# Shaping a nanobody against a copper-binding protein

An aspartate sits among the loops of a copper-binding protein from Pseudomonadota, presenting a negative charge beside threonines, glycines and a methionine. What kind of nanobody suits such a surface? All structures and binding effects here are computed, and only experiments could confirm them.

Target sequence: MRIALTVAIFALALPAYAAGHAVQIKGMKFNPAKLNVAAGDTITFTNGDSRRHTATALDGSFDTGRLASGKNATVRIVTAGRHDFKCMIHPSMKGTVTAK

Starting nanobody: QVQLVESGGALVQPGGSLRLSCAASGFTFSNYNDRWYRQAPGKEREWVAGILRIYGYKKYEDSVKGRFTISRDDARNTVYLQMNSLKPEDTAVYYCAKVPFTNGQLEADYWGQGTQVTVSS

This is the structural model for those sequences.
């Protein structure tokens, strides 16, 4: 006699405990400039410079807006893939977020 | 009712120029980025050009860079694609799309019905 054990995989719709990542903006640079995250994770950008900055994905997937000195913003990375970003005020300031 | 209506598609010879328009009605564009896509017969729809609304930053697919220009006229609620130096490879139905300016979203909320561009001698 075979007992069929049905493993009910409870698909927990996990309350998505998205990991939170931090990027410090200082010295006209993103620190770190390259991040690996999971889709659904967040990134908090904090402006440690006296100048205003943005962190803006070139594909339009995230944007902090203009951050005054000492201000921060949190963005969510929804779409998997590579997202190159830069400061729209200072175009030499660049970074990359890769989401799985 | 929100509608996007493309116009300006035509038959042109290689080397010719066209300007496509994407007129929107039923809302303002304030929280959307603009994109143009195209679909050639038997092929998948591909991205052509985009503009980040707030910053005016424009980006182009490599094969059209230097030949195509995306622009926007907020007063007319209209987005344009100027296409110069057209090639037979540019033959496609062209679609405009509105992509929300929201955290992480890349899927278009609104699509036009398309306008046919044919480049042929």
């Amino acid at each position: 006699m075979r007992i069929a054990l049905t493993v009910a995989i409870f698909a927990l719709a996990l309350p998505a405990y998205a990991a939170g990542h931090a990027v410090q903006i200082k010295g006209m640079k993103f620190n770190p400039a390259k991040l690996n995250v999971a889709a659904g994770d967040t990134i908090t950008f904090t402006n440690g410079d006296s100048r205003r900055h943005t962190a803006t994905a070139l594909d339009g997937s995230f944007d902090t807006g203009r951050l005054a000195s000492g201000k921060n913003a949190t963005v969510r990375i929804v779409t998997a893939g590579r997202h190159d970003f830069k400061c729209m005020i200072h175009p030499s300031m660049k970074g990359t977020v890769t989401a799985k | 009712q929100v509608q996007l209506v493309e116009s300006g598609g035509a038959l042109v010879q290689p080397g010719g120029s066209l300007r496509l328009s994407c007129a929107a009605s039923g809302f303002t564009f304030s929280n959307y980025n603009d994109r143009w896509y195209r679909q050639a017969p038997g092929k998948e729809r591909e991205w052509v050009a985009g503009i980040l609304r707030i910053y005016g930053y424009k980006k182009y697919e490599d094969s059209v860079k230097g030949r195509f220009t995306i622009s926007r006229d907020d007063a007319r609620n209209t987005v344009y694609l100027q296409m110069n130096s057209l090639k037979p490879e540019d033959t496609a139905v062209y679609y405009c799309a509105k992509v929300p300016f929201t955290n992480g979203q890349l899927e278009a909320d609104y699509w036009g019905q398309g306008t046919q561009v044919t480049v042929s001698s």

Residues are numbered sequentially along each chain, without an antibody numbering scheme. Each round makes one edit to the reference, the best design so far, beginning with the starting nanobody.

## 1. Phenylalanine in place of Leu106

Leu106, in the binder's CDR3 loop, rests against the target's Asp59, Ser61 and Thr79. What happens with phenylalanine in its place?

Prediction: The modelled interaction gets much weaker, and no reliable binding pose emerges. Both residues are hydrophobic, so shape is the likely difficulty: a broad, rigid ring may not fit where the branched leucine does.

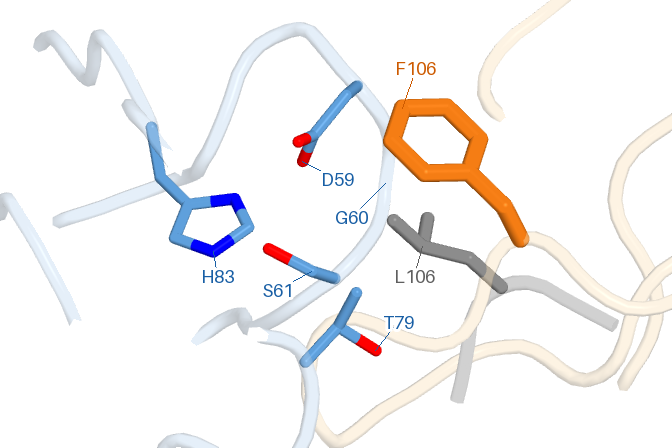
Phenylalanine (orange) in place of Leu106 (gray), overlaid on the earlier pose, with target Asp59, Ser61 and Thr79 (blue). Dashes in these pictures mark polar contacts in a single prediction; only those that persist from model to model count as bonds in the text.

## 2. Phenylalanine in place of Tyr55

In CDR2, the binder's Tyr55 lies against target Thr56, Asp63 and Met88 and forms a hydrogen bond with that aspartate. How does phenylalanine, the same ring without the hydroxyl, compare?

Prediction: The edit is computed to be strongly unfavorable, and the nanobody cannot be placed with confidence. Since only the hydroxyl is removed, its bond to Asp63 is probably an important anchor.

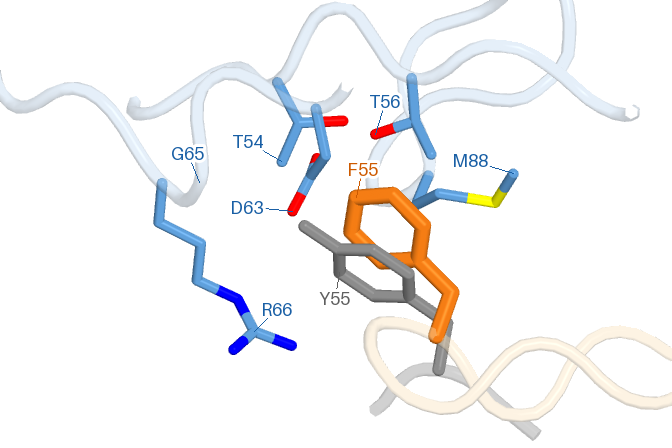
Phenylalanine in place of Tyr55, overlaid on the earlier pose near target Thr56, Asp63 and Met88.

## 3. Glycine in place of Asn103

Asn103 of CDR3 touches target Val75 and Arg76, with a hydrogen bond to the arginine's backbone. What follows when glycine removes this side chain?

Prediction: Predicted binding is greatly reduced, with no dependable pose. The lost contacts could be responsible, as could added flexibility in the loop, and this edit cannot separate the two.

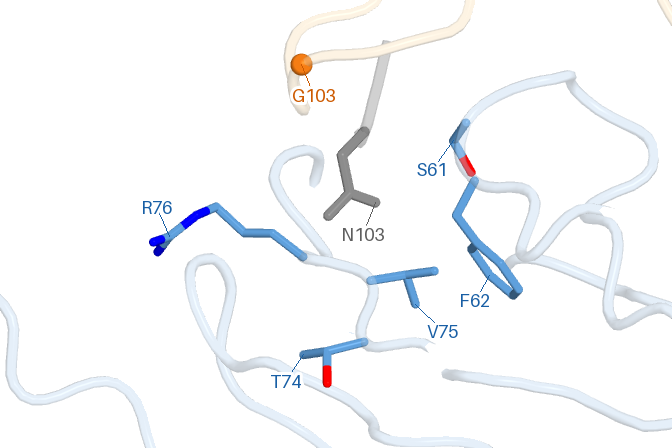
Glycine in place of Asn103, set on the earlier pose beside target Val75 and Arg76.

## 4. Asparagine in place of Leu106

The target residues around the binder's Leu106 (Asp59, Ser61 and Thr79) are all polar. How does asparagine, polar itself and similarly branched, fare among them?

Prediction: The modelled interaction gets far weaker, and the complex has no well-defined arrangement. Polar residues also expose carbon atoms, which leucine may cover better than the smaller amide can. Taken with phenylalanine, this suggests that both fit and nonpolar character count.

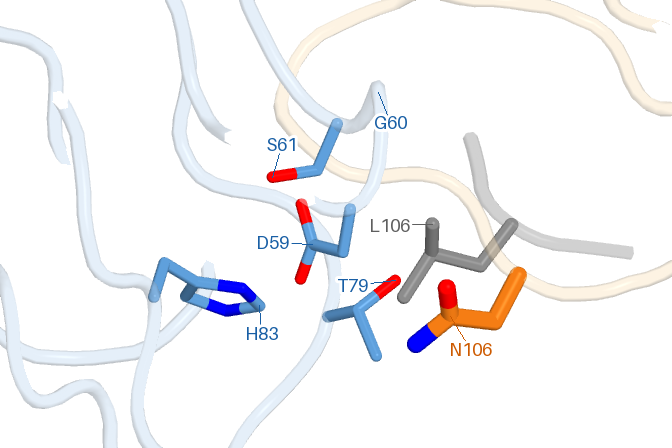
Asparagine in place of Leu106, set on the earlier pose among target Asp59, Ser61 and Thr79.

## 5. Lysine in place of Ile54

The reference is still the starting design, where Ile54 of CDR2 makes no lasting contact with the target. What does a lysine do here?

Prediction: Predicted binding is improved, and Lys54 is carried forward. It forms a salt bridge with target Asp63, while the binder's Leu52 settles against target Leu58. The long, positively charged side chain reaches a carboxylate that isoleucine cannot pair with, which plausibly explains the gain.

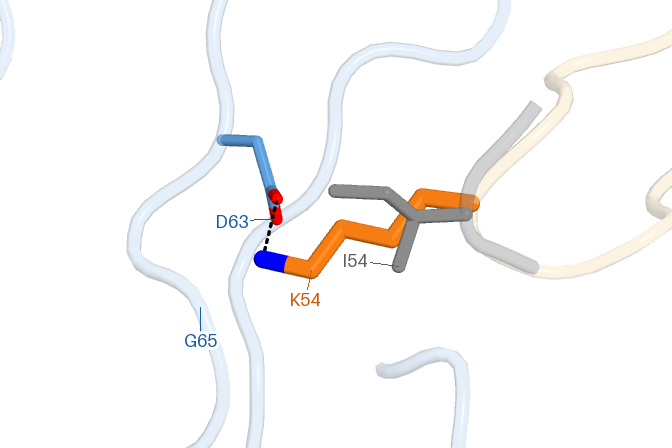
Lysine in place of Ile54, with target Asp63 and Gly65.

## 6. Tryptophan in place of Tyr57

In the new reference, Tyr57 of CDR2 leans on target Leu58 and Met88. How do these hydrophobic neighbors receive tryptophan?

Prediction: The edit is computed to be unfavorable, so tyrosine stays. Tryptophan touches both neighbors and target Lys86 as well, so the contacts alone do not explain the loss. Its larger ring may sit less comfortably, or the tyrosine hydroxyl may be missed.

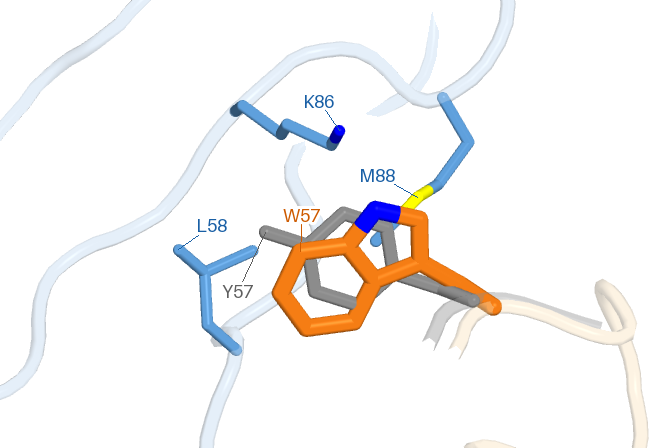
Tryptophan in place of Tyr57, with target Leu58, Lys86 and Met88.

## 7. Serine in place of Gln105

Gln105 of CDR3 only grazes target Thr79. Does shortening it to serine make a difference?

Prediction: Predicted binding is essentially unchanged, and the reference keeps glutamine. Serine brushes target Ser61, Val78 and Thr79, and the binder's Gly104 gains a main-chain hydrogen bond with Val78. That bond brings no evident net benefit, and the side chain at 105 appears to contribute little in either form.

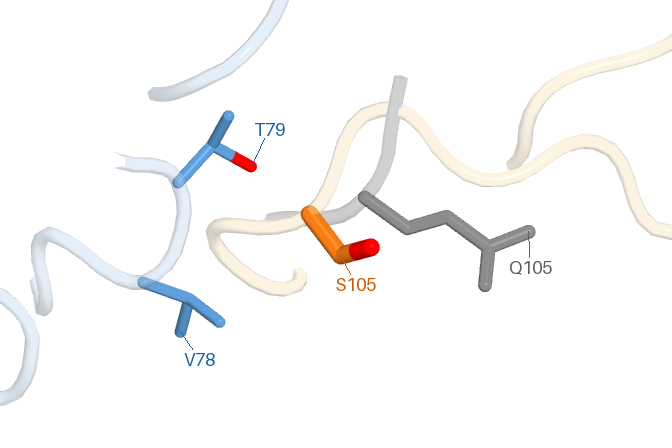
Serine in place of Gln105, near target Val78 and Thr79.

## 8. Isoleucine in place of Tyr55

The binder's Tyr55 now contacts target Thr54 along with Thr56, Asp63 and Met88, and still hydrogen-bonds to Asp63. What is the effect of a compact, hydrophobic isoleucine?

Prediction: Predicted binding is sharply reduced, and no trustworthy pose is found. Isoleucine offers neither the flat ring nor the hydroxyl. As with phenylalanine, hydrophobicity alone seems insufficient here.

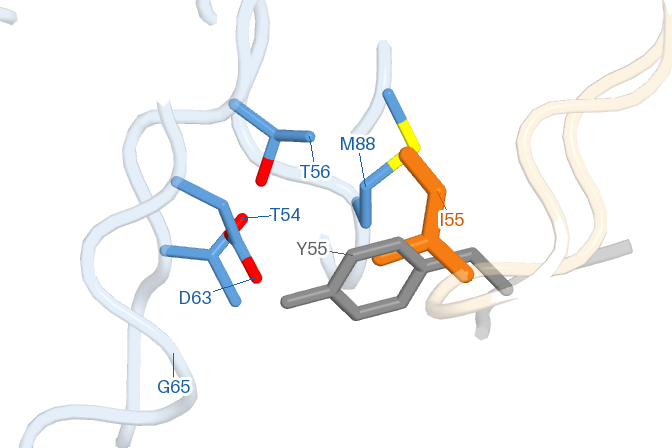
Isoleucine in place of Tyr55, superimposed on the earlier pose with target Thr54, Thr56, Asp63 and Met88.

## 9. Arginine in place of Tyr55

The same tyrosine meets target Asp63 with a neutral hydroxyl while lying against the two threonines and Met88. What if it becomes arginine, a positively charged hydrogen-bond donor?

Prediction: The edit is computed to be highly unfavorable, leaving the binder's position uncertain. Arginine could in principle pair with an aspartate, but it is longer and more flexible than tyrosine. The three replacements together suggest a need for a donor held in place by a rigid ring.

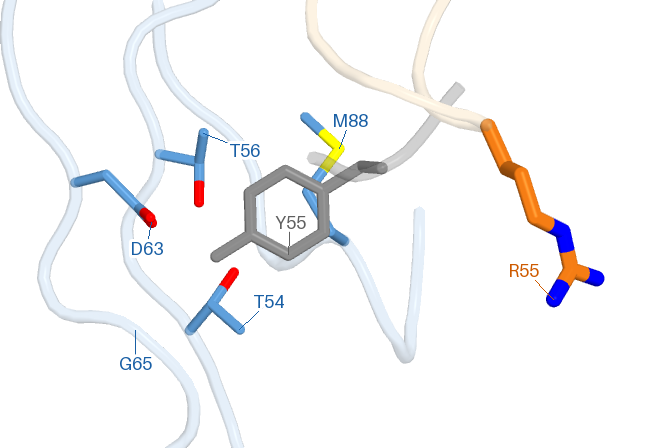
Arginine in place of Tyr55, superimposed on the earlier pose with target Thr54, Thr56, Asp63 and Met88.

## 10. Proline in place of Ala108

Ala108, late in CDR3, has no persistent contact with the target. What comes of putting proline there?

Prediction: The modelled interaction gets stronger, and Pro108 joins Lys54 in the reference. Proline has no persistent target contact either, so direct interactions cannot account for the result. Its ring restricts the backbone and may bias the loop toward its bound shape.

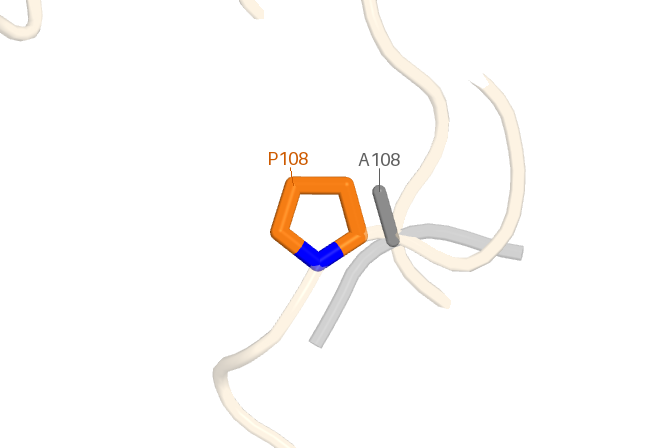
Proline in place of Ala108, with no target residue near enough to be drawn.

## 11. Glycine in place of Thr102

Thr102 is another CDR3 residue without a steady partner on the target. How does the design respond to glycine at this position?

Prediction: The edit is computed to be favorable and is kept. Gly102 forms a backbone-to-backbone hydrogen bond with target Gly60, and the binder's neighboring Phe101 now rests on target Thr56, Gly60 and Asp63, although binder Leu52 loosens its contact with target Leu58. Glycine's small size and backbone freedom probably let the loop lie closer to the target.

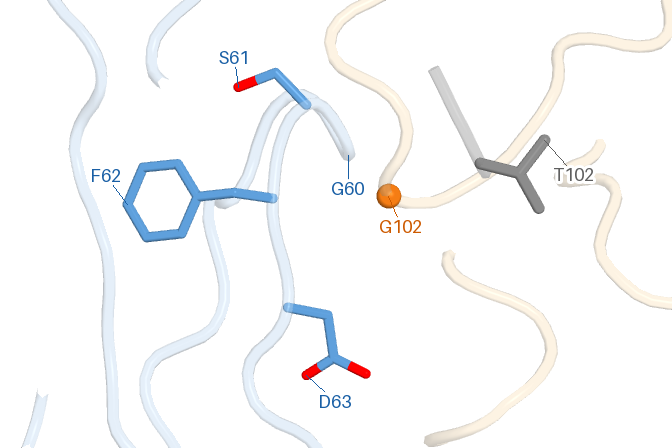
Glycine in place of Thr102, alongside target Gly60, Ser61, Phe62 and Asp63.

## 12. Isoleucine in place of Leu52

Leu52 of CDR2 now just skims target Thr56, Ala57, Leu58 and Gly60. What changes with isoleucine, which branches nearer the backbone?

Prediction: The modelled interaction is about as strong as before, and leucine is retained. Isoleucine makes firmer contact with target Leu58, but that contact apparently adds little, and either isomer seems acceptable.

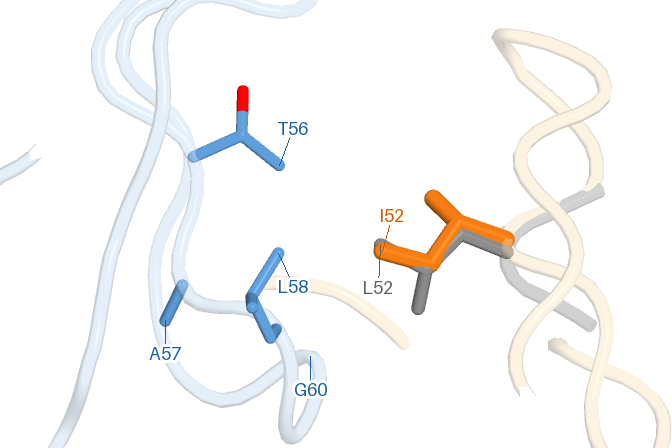
Isoleucine in place of Leu52, with target Thr56, Ala57, Leu58 and Gly60.

## 13. Tyrosine in place of Gly104

Gly104 of CDR3 uses its main chain to hydrogen-bond with the backbone of target Ser61 and with target Thr79. What happens when it acquires a tyrosine side chain?

Prediction: Predicted binding is reduced by a wide margin. Tyrosine lies against target Val78 and the binder's Leu106 gains contact with Ser61, but both hydrogen bonds disappear. The added bulk likely prevents the close backbone approach they require.

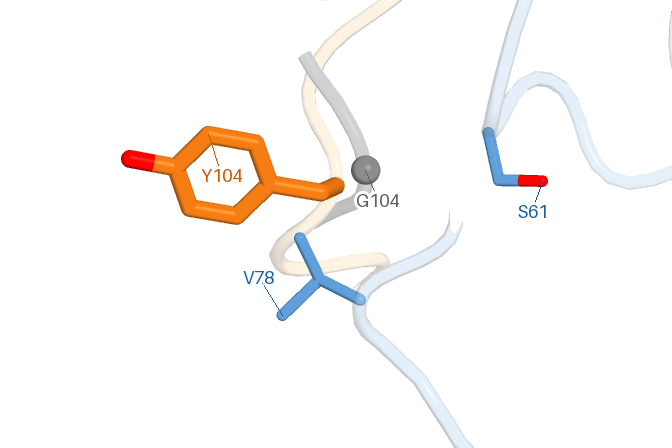
Tyrosine in place of Gly104, with target Ser61 and Val78.

## 14. Phenylalanine in place of Tyr55

Binder Tyr55 still touches target Thr54, Thr56, Asp63 and Met88, with its hydroxyl bonded to Asp63. Now that Lys54 also engages that aspartate, and Gly102 and Pro108 are present, how does phenylalanine fare?

Prediction: As in round 2, the modelled interaction gets much weaker and no convincing pose remains. The salt bridge and the CDR3 edits do not appear to make up for the missing hydroxyl.

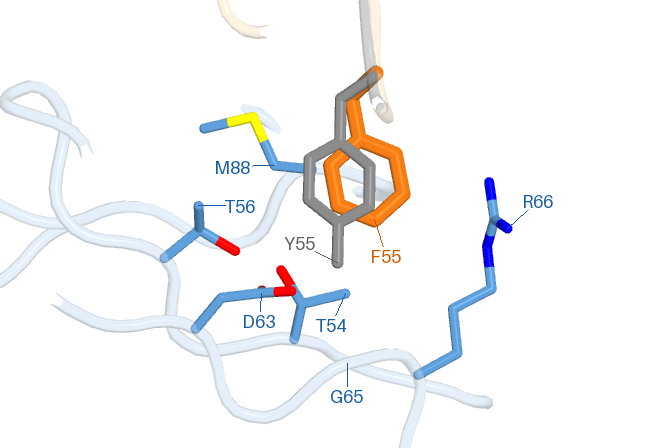
Phenylalanine in place of Tyr55, laid over the earlier pose near target Thr54, Thr56, Asp63 and Met88.

## 15. Glutamine in place of Leu106

In the current reference, binder Leu106 sits against target Asp59 and Thr79. What does glutamine, one carbon longer than asparagine, do in its place?

Prediction: The edit is computed to be unfavorable, and leucine stays. Glutamine keeps contact with Asp59 and hydrogen-bonds to both it and target His83. However, it no longer rests on Thr79, and binder Gly104 loses its bond to that threonine. Considering all three replacements, leucine's nonpolar shape may help seat this part of the loop.

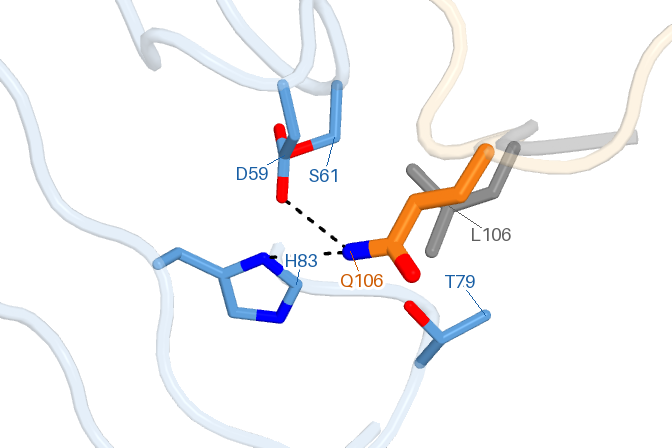
Glutamine in place of Leu106, with target Asp59, Ser61, Thr79 and His83.

## 16. Histidine in place of Asn33

Asn33, in the binder's CDR1, makes only glancing contact with target Gly60. What is the effect of a histidine ring here?

Prediction: Predicted binding is severely reduced, with no reliable placement on the target, so asparagine remains. So light a contact does not explain so large a loss. Histidine might crowd the target loop or disturb the nanobody's own neighboring loops.

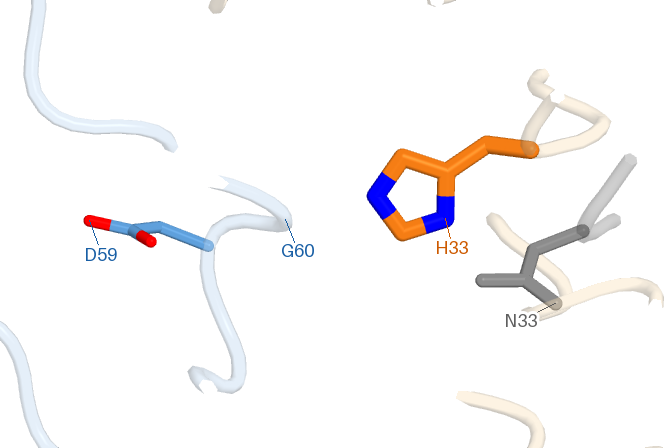
Histidine in place of Asn33, laid over the earlier pose beside target Asp59 and Gly60.

## What this target asks of a binder

The best design of the series has lysine in place of Ile54, glycine in place of Thr102 and proline in place of Ala108. Its predicted binding is greatly improved over the start, and its interface is modelled with confidence.

Final sequence: QVQLVESGGALVQPGGSLRLSCAASGFTFSNYNDRWYRQAPGKEREWVAGILRKYGYKKYEDSVKGRFTISRDDARNTVYLQMNSLKPEDTAVYYCAKVPFGNGQLEPDYWGQGTQVTVSS

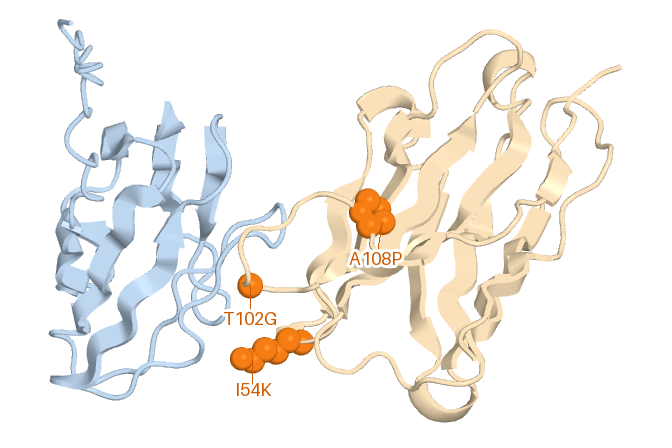
The whole final complex, with the target pale blue, the binder pale orange and the side chains that differ from the start as orange spheres.

The predictions favor a binder that meets target Asp63 with a positive charge from Lys54, a ring-mounted hydroxyl from Tyr55 and aromatic contact from Phe101. Nearby, they prefer tyrosine to tryptophan at binder position 57, which in the final model lies against target Leu58 and Met88 and hydrogen-bonds to Lys86.

In CDR3 they favor a close backbone approach, with glycines at 102 and 104 bonding to target Gly60, Ser61 and Thr79, and a medium-sized, nonpolar Leu106 against target Asp59 and Thr79. Proline is preferred at binder position 108, perhaps for loop shape. The binder's Asn33 and Asn103 are also worth keeping, although neither is among the main final contacts and each is compared with only one alternative.

The computed results argue against replacing Tyr55, adding bulk at binder positions 33, 57 or 104, and exchanging Leu106 for an aromatic ring or an amide. They also caution against judging an edit by the contacts it adds, especially when those come at the cost of an existing backbone hydrogen bond.